Q: Which surface of the target does the binder cover? The target is a DUF2505 domain-containing protein from Myxococcota, and the binder is a 64-residue minibinder.

Target sequence: MSLTFEARHEIDIAPEDYYREIHLAGPFNVWLHEEKLGVGYREIESDLSTGMRKIEMMPRPDVPATLKKFIGESFKMVEEGRLEGDTYRFVVHPEKFGDRIRVSGEMKLEPRAGGCVRHVRITIDARVPGLGGLVERVTEKNVKKSLDDSARFANEWIRERL

Starting binder: EEEEEEEEVLRALREAYRERKAQAESEEEKEEARELILQIGAFISFWNGGDSRLIRRAARILER

Predicted starting complex, target first:
């Protein structure tokens, strides 16, 4: 079972500059994740020459220490992606259960005067008996908002730092 | 409406946990059930700007 949707965003920088200065850029990604989204960010690999990206993101839930002990210590999310030609393809999944629970996507940038349009096609897959459809629908709303926010933050960075 | 959707998710998580726990034959299987519930909560919440409310509420399901 899976759920697929598309979204588009206006980005105030040309496609090649978006990959170099935003999507694969350390400074932007640290700022985006740690300052704007409030999650830890660890870059395992980010290489414009190969187009490869692998990162870890660590939500910092505000839960009591007793619950942390009960549940273990990791809410780590992993993104793995590759830019091939004009398409960035990626998967985001929890460190555990990634074979059952994931978001995958494709991103293409269409040049426009003053920047580009970011086209994203997202597939949400939650293979959990009895829960999958609900998890997918709720996650879809959150992912749509997250994508909209990321575009807005990218344009903020472009305007104020570049 | 977000509150109704969150409550629907929590009810489904609680039911799924109870079923998996009842079917578990070892502490390892019970721990796996707990981890799955929390990872689902974290997965949903990850995309919602660092909001830990669902994770916190899901974790409380596991205290029982």
């Amino acid at each position: 079972m899976s759920l697929t949707f598309e979204a588009r965003h206006e980005i105030d920088i040309a496609p090649e500059d978006y990959y170099r200065e935003i999507h694969l850029a350390g400074p932007f990604n640290v700022w985006l994740h740690e300052e704007k989204l409030g999650v830890g960010y660890r870059e395992i690999e980010s290489d414009l020459s190969t187009g490869m990206r692998k990162i870890e993101m660590m939500p910092r839930p505000d839960v009591p220490a007793t619950l942390k002990k009960f549940i273990g210590e990791s809410f780590k999310m992993v993104e793995e992606g590759r830019l091939e030609g004009d398409t960035y393809r990626f998967v985001v999944h929890p460190e555990k259960f990634g074979d059952r629970i994931r978001v995958s996507g494709e991103m293409k940038l269409e040049p426009r005067a003053g920047g580009c349009v970011r086209h994203v096609r997202i597939t949400i897959d939650a293979r959990v008996p009895g829960l999958g459809g609900l998890v997918e629908r709720v996650t879809e709303k959150n992912v749509k908002k997250s994508l909209d926010d990321s575009a807005r933050f990218a344009n903020e960075w472009i305007r104020e730092r570049l | 409406e977000e509150e109704e959707e969150e409550e629907e998710v929590l009810r489904a998580l609680r039911e799924a946990y109870r079923e998996r726990k009842a079917q578990a034959e070892s502490e390892e299987e019970k721990e796996e059930a707990r981890e799955l519930i929390l990872q689902i909560g974290a997965f949903i919440s990850f995309w919602n700007g660092g909001d830990s409310r669902l994770i916190r509420r899901a974790a409380r399901i596991l205290e029982r």

A: The binder's three helices cover a largely hydrophobic surface, formed by strands and the helices and loops around them. All structures and outcomes here come from computational prediction and assessment of the interface, not from measurement. Each variant is compared with the reference, the best design up to that point.

Q: Binder E8, in helix 1, rests against target L134, and loop residue G49 grazes target L37. Is binding impaired by E8N+G49A?

A: Yes, it is predicted to be impaired. N8 only brushes L134, while A49 remains marginal. A shorter reach at position 8 or a less flexible loop could be responsible.

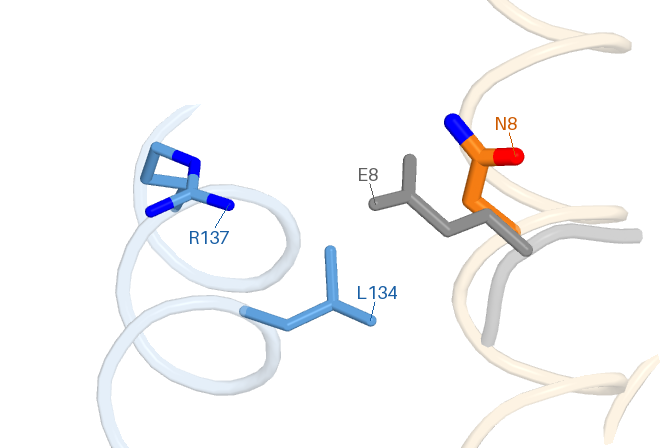
Binder substitution E8N is shown with target L134 and R137, with the old side chain gray, the new one orange and target residues blue. Throughout, dashed lines are the polar contacts of just the one model drawn; the text counts only contacts that most of the models share.

Q: In binder helix 2, I40 touches target V128 and V135, and W47 touches target V92, V103, N142 and V143. Is it true that I40V+W47F would leave binding unaffected?

A: Yes, predicted binding is essentially unaffected, so the reference stays. V40 makes only faint contact. F47 loses V92 but adds target M77 and T139, suggesting that another aromatic ring can serve in this pocket.

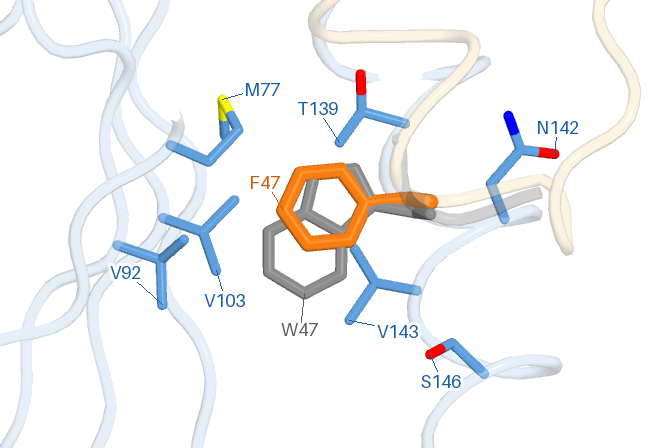
Binder substitution W47F is shown among target M77, V92, V103, T139, N142 and V143.

Q: In binder helix 3, S52 touches target P61 and hydrogen-bonds to the backbone of target D62, while E63 skims target L67. Is S52A+E63K favourable or unfavourable?

A: Neither; it looks neutral in the prediction. A52 keeps P61 without the hydrogen bond, and K63 has no stable partner. The serine's bond appears dispensable.

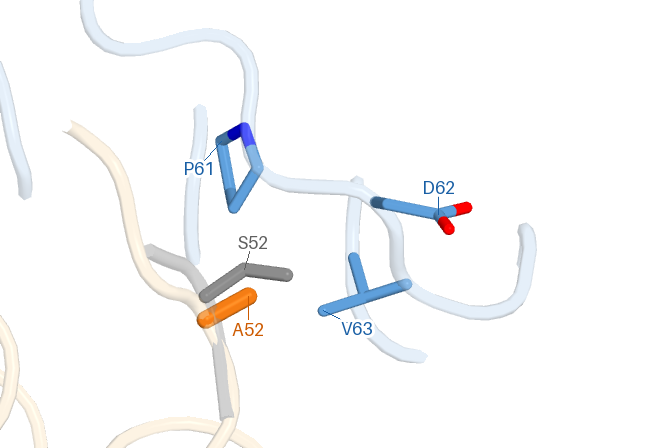
Binder substitution S52A is shown beside target P61, D62 and V63.

Q: Binder E35 and L36, in helix 2, both lie against target F97, and E35 forms a salt bridge with target K96. Is E35M+L36Y tolerated without loss of affinity?

A: No, predicted affinity falls. M35 turns to target F70 and S74, and Y36 touches F97 and target V128. Binder E5 and A16 lose packing, so the bulkier pair may shift how helix 1 sits.

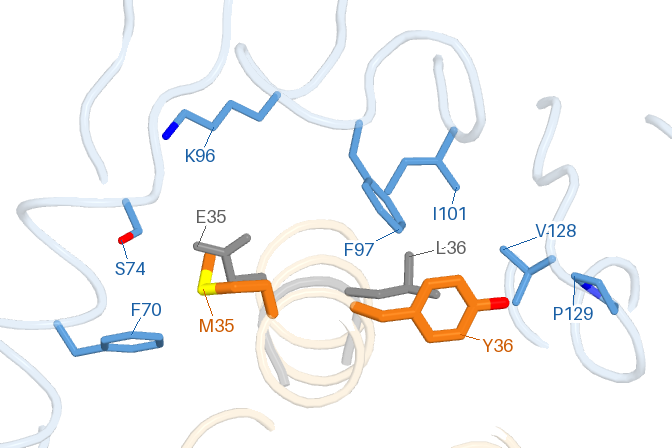
Binder substitutions E35M+L36Y are shown with target F70, S74, K96, F97 and V128.

Q: Binder E5, in helix 1, touches target V138 and forms a salt bridge with target K141. Binder F46, in helix 2, sits on target M57 and M77. Should E5F+F46L be avoided?

A: Yes, modelled binding drops. F5 keeps both neighbours but cannot form the salt bridge, and L46 leaves the methionines for target P59 and P61. Either loss could matter.

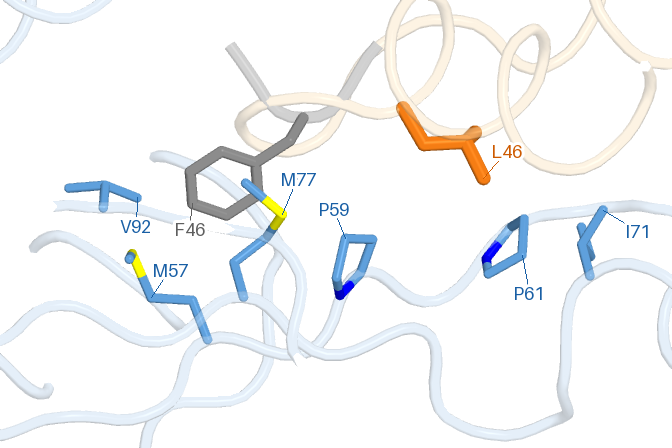
Binder substitution F46L is shown with target M57, P59, P61 and M77.

Q: Binder N48, in the loop after helix 2, touches target N142, and F46 rests on those methionines. Does F46M+N48Y impair binding?

A: Yes, the predicted impairment is large. Yet M46 keeps both methionines and adds target V92, and Y48 still touches N142. The contacts do not explain the drop.

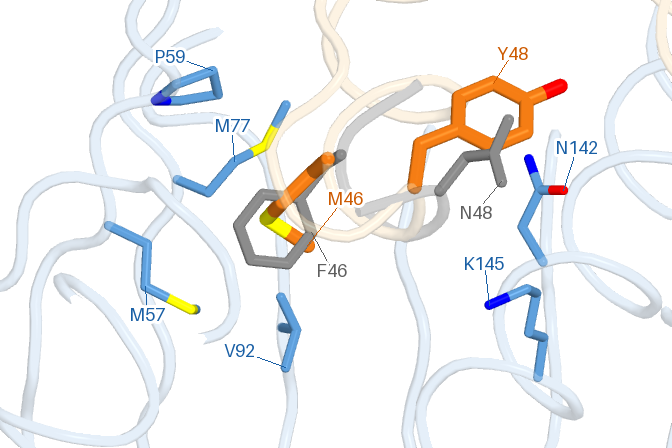
Binder substitutions F46M+N48Y are shown with target M57, M77, V92 and N142.

Q: In binder helix 3, R56 touches target V63 and hydrogen-bonds to the backbone of target D62, while L62 has no consistent contact. Would R56Q+L62V leave binding unaffected?

A: Yes, essentially no change is predicted. Q56 preserves both interactions, and V62 meets target F70. Position 56 seems able to work without a positive charge.

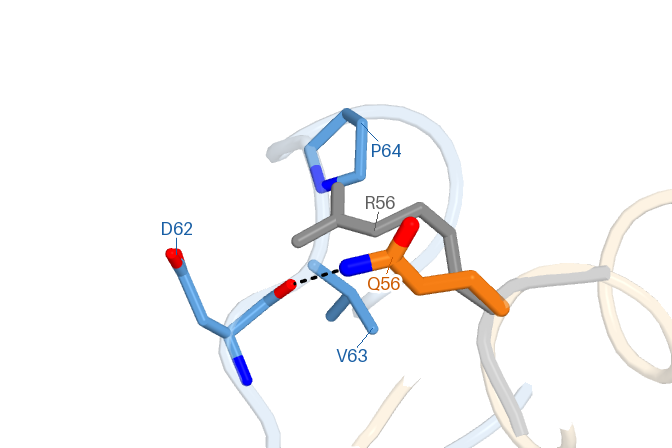
Binder substitution R56Q is shown beside target D62, V63 and P64.

Q: Binder E8 leans on target L134, and I40 on target V128 and V135. State whether E8D+I40F is favourable or unfavourable for binding.

A: Strongly unfavourable, by the prediction. D8 retains L134, while F40 trades V135 for target I101. The ring may fit poorly in a space suited to smaller, branched side chains, though its effect cannot be separated from that of D8.

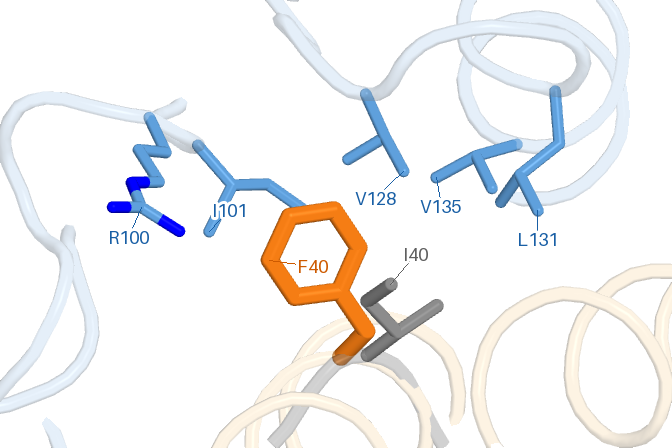
Binder substitution I40F is shown among target R100, I101, V128, L131 and V135.

Q: Binder R34, in helix 2, has no lasting target contact, while F46 covers target M57 and M77. Is R34H+F46G tolerated without loss of affinity?

A: No, affinity is expected to fall. H34 reaches target F70, but G46 hardly meets the target. Removing the ring probably leaves hydrophobic surface poorly covered.

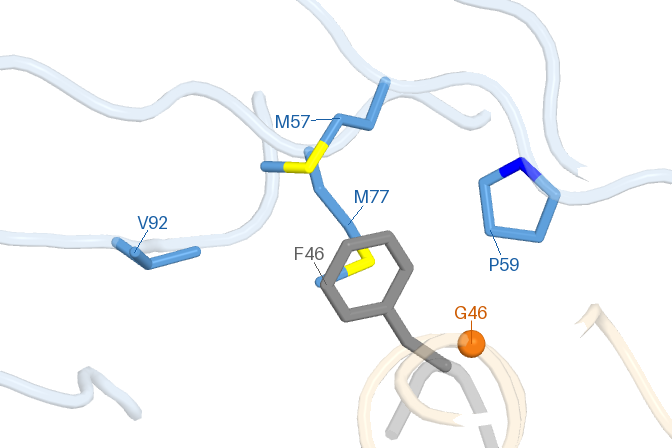
Binder substitution F46G is shown with target M57, P59, M77 and V92.

Q: Binder R20, in helix 1, grazes target V128 and P129, and F46 has its methionine contacts. Should R20F+F46Y be avoided?

A: Not necessarily; it is predicted to be neutral. F20 settles against V128, and Y46 keeps M57 and M77. Variants with leucine, methionine or glycine at 46 all fare worse, which suggests a preference for an aromatic ring, a common partner for methionine sulfur. Each does carry a second substitution, however.

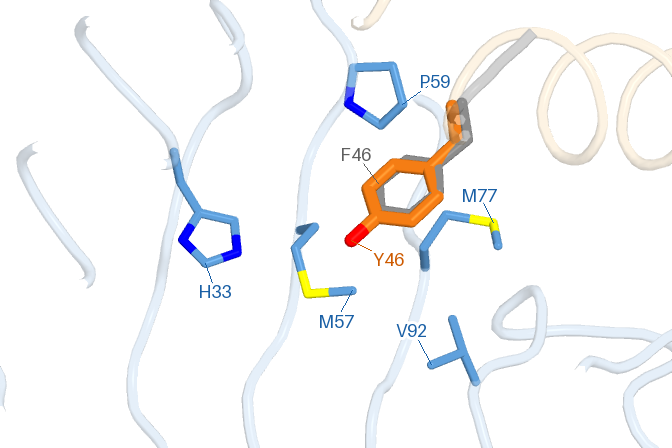
Binder substitution F46Y is shown with target H33, M57, P59, M77 and V92.

Q: Binder E32, in helix 2, touches target F97, and N48 touches target N142. Is binding impaired by E32F+N48Y?

A: Yes, computed binding is impaired, and the starting design remains the reference. Both contacts persist and Y48 adds a hydrogen bond to N142, but binder E5 loses target V138 and binder I40 loses target V135. Both variants containing N48Y fare worse, which casts suspicion on it without isolating it.

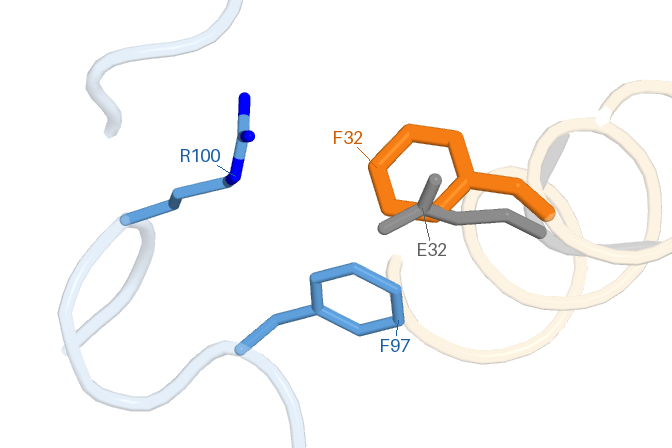
Binder substitution E32F is shown beside target F97 and R100.

Q: Binder E35 pairs with target K96 and touches target F97, while A58, in helix 3, has no regular contact. Is it true that E35A+A58V would leave binding unaffected?

A: No, predicted binding rises, and this variant becomes the reference. A35 keeps F97 without the salt bridge, and V58 makes no stable contact. Elsewhere, binder Q39, W47 and S52 gain packing against target P94, T139 and D62, respectively. Alanine may favour the helix, or valine may adjust the binder's internal packing.

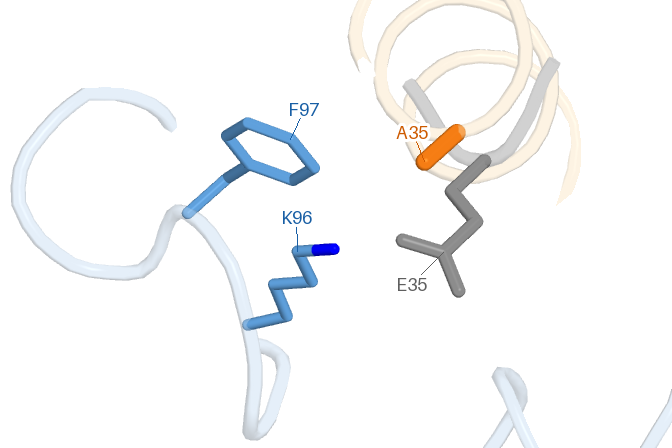
Binder substitution E35A is shown beside target K96 and F97.

Q: In helix 1 of this reference, E2 brushes target K141, and A12 brushes target L131 and L134. Is E2Y+A12I favourable or unfavourable?

A: Neither; it looks neutral in the model and is not kept. Y2 has no steady partner. I12 rests on L134, but binder E8 loses that contact, so gains and losses may cancel.

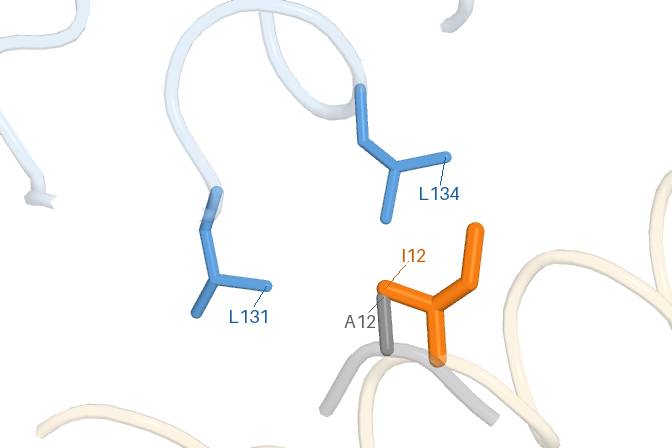
Binder substitution A12I is shown beside target L131 and L134.

Q: Binder W47 now touches target V92, V103, T139, N142 and V143, and A59, in helix 3, touches target L67. Is W47M+A59I tolerated without loss of affinity?

A: No, predicted affinity falls sharply. M47 keeps those neighbours except N142 and forms a backbone hydrogen bond to target S146, while I59 adds target V63 and I71. The contacts alone do not account for this. Methionine may fill the pocket less well than a ring, or isoleucine may crowd helix 3 against the target.

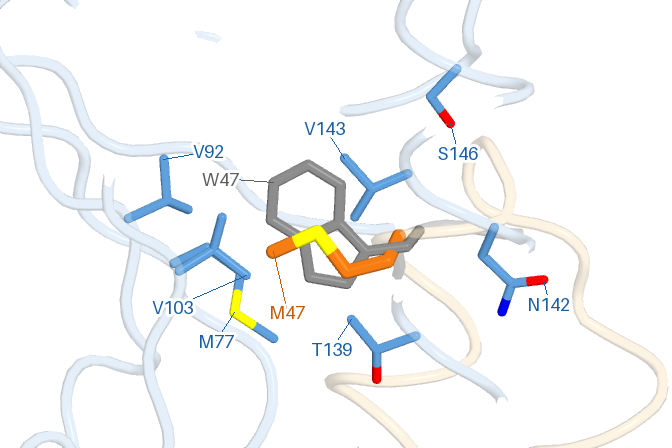
Binder substitution W47M is shown among target V92, V103, T139, N142, V143 and S146.

Q: Binder V9, in helix 1, lies against target L134 and V138, and L62 now touches target F70. Should V9T+L62I be avoided?

A: Not necessarily; the predicted effect is neutral, and the reference stands. The more polar T9 only skims its neighbours, while I62 keeps F70. Close packing at position 9 seems not to be essential.

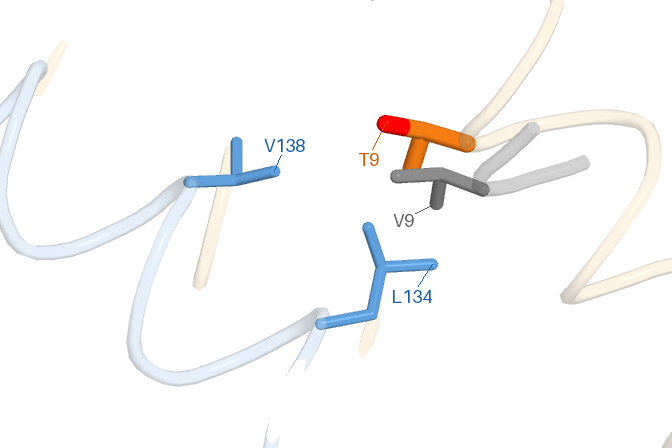
Binder substitution V9T is shown beside target L134 and V138.

Q: Binder L13, in helix 1, scarcely reaches target L131, and A42, in helix 2, touches target F75. Is binding impaired by L13F+A42R?

A: Not at all; it is predicted to be enhanced, making this the new reference. F13 rests against L131. R42 keeps F75 and hydrogen-bonds to the backbone of target I71 and E73, while binder Q39 moves its hydrogen bond from the backbone of target S74 to that of K96. The larger hydrophobic side chain at 13 and arginine's long reach to backbone carbonyls could both help.

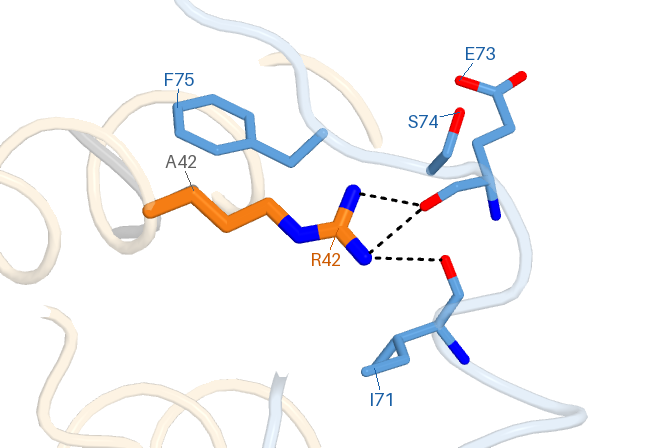
Binder substitution A42R is shown with target I71, E73, S74 and F75.

Q: In binder helix 2, Q39 touches target F75 and F97 besides making that bond, and S45 has no consistent contact. Would Q39N+S45G leave binding unaffected?

A: No, binding is expected to rise, and this variant becomes the reference. N39 keeps both rings but lacks the K96 bond, G45 gains no contact, and binder R42 loses its bond to target E73. The contacts offer no clear reason for the gain.

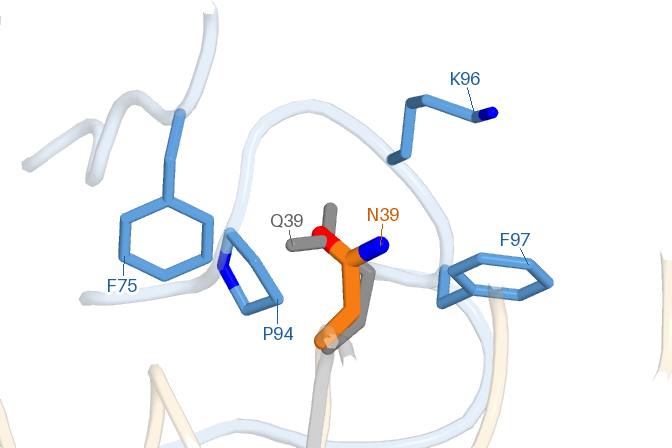
Binder substitution Q39N is shown with target F75, P94, K96 and F97.

Q: Which design is best overall?

A: The one carrying L13F+E35A+Q39N+A42R+S45G+A58V. It is predicted to bind far better than the start, with a confidently modelled interface.

Final binder: EEEEEEEEVLRAFREAYRERKAQAESEEEKEEARALILNIGRFIGFWNGGDSRLIRRVARILER

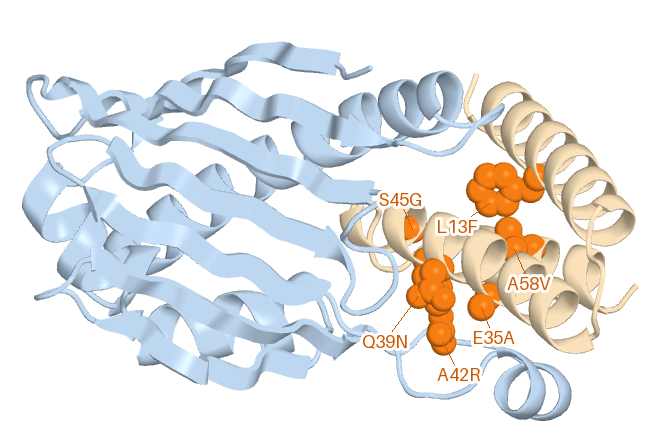
The final complex is shown with the target pale blue, the binder pale orange and side chains that differ from the start as orange spheres.

Q: What does this target want from a binder?

A: The predictions favour a hydrophobic face on helix 2. Binder F43, never varied, lies among target M77, P94, I101 and V103. Aromatic rings appear preferred at 46, where phenylalanine or tyrosine meets the target's methionines, and at 47, where tryptophan or phenylalanine meets target V103 and V143. Position 40 suits isoleucine or valine.

Around that core, they favour phenylalanine at 13 against target L131, alanine at 35 beside target F97, asparagine at 39 against target F75 and F97, and arginine at 42 reaching the target backbone. Binder G45 and V58 accompany these without stable target contact. Since the substitutions come in pairs, none earns sole credit.

The predictions argue against losing the ring at 46 or 47 and, less firmly, against phenylalanine at 40, tyrosine at 48 or a shorter side chain at 8. Extra contacts alone are a poor guide, since predicted binding can fall as they appear and rise as a salt bridge or hydrogen bond goes.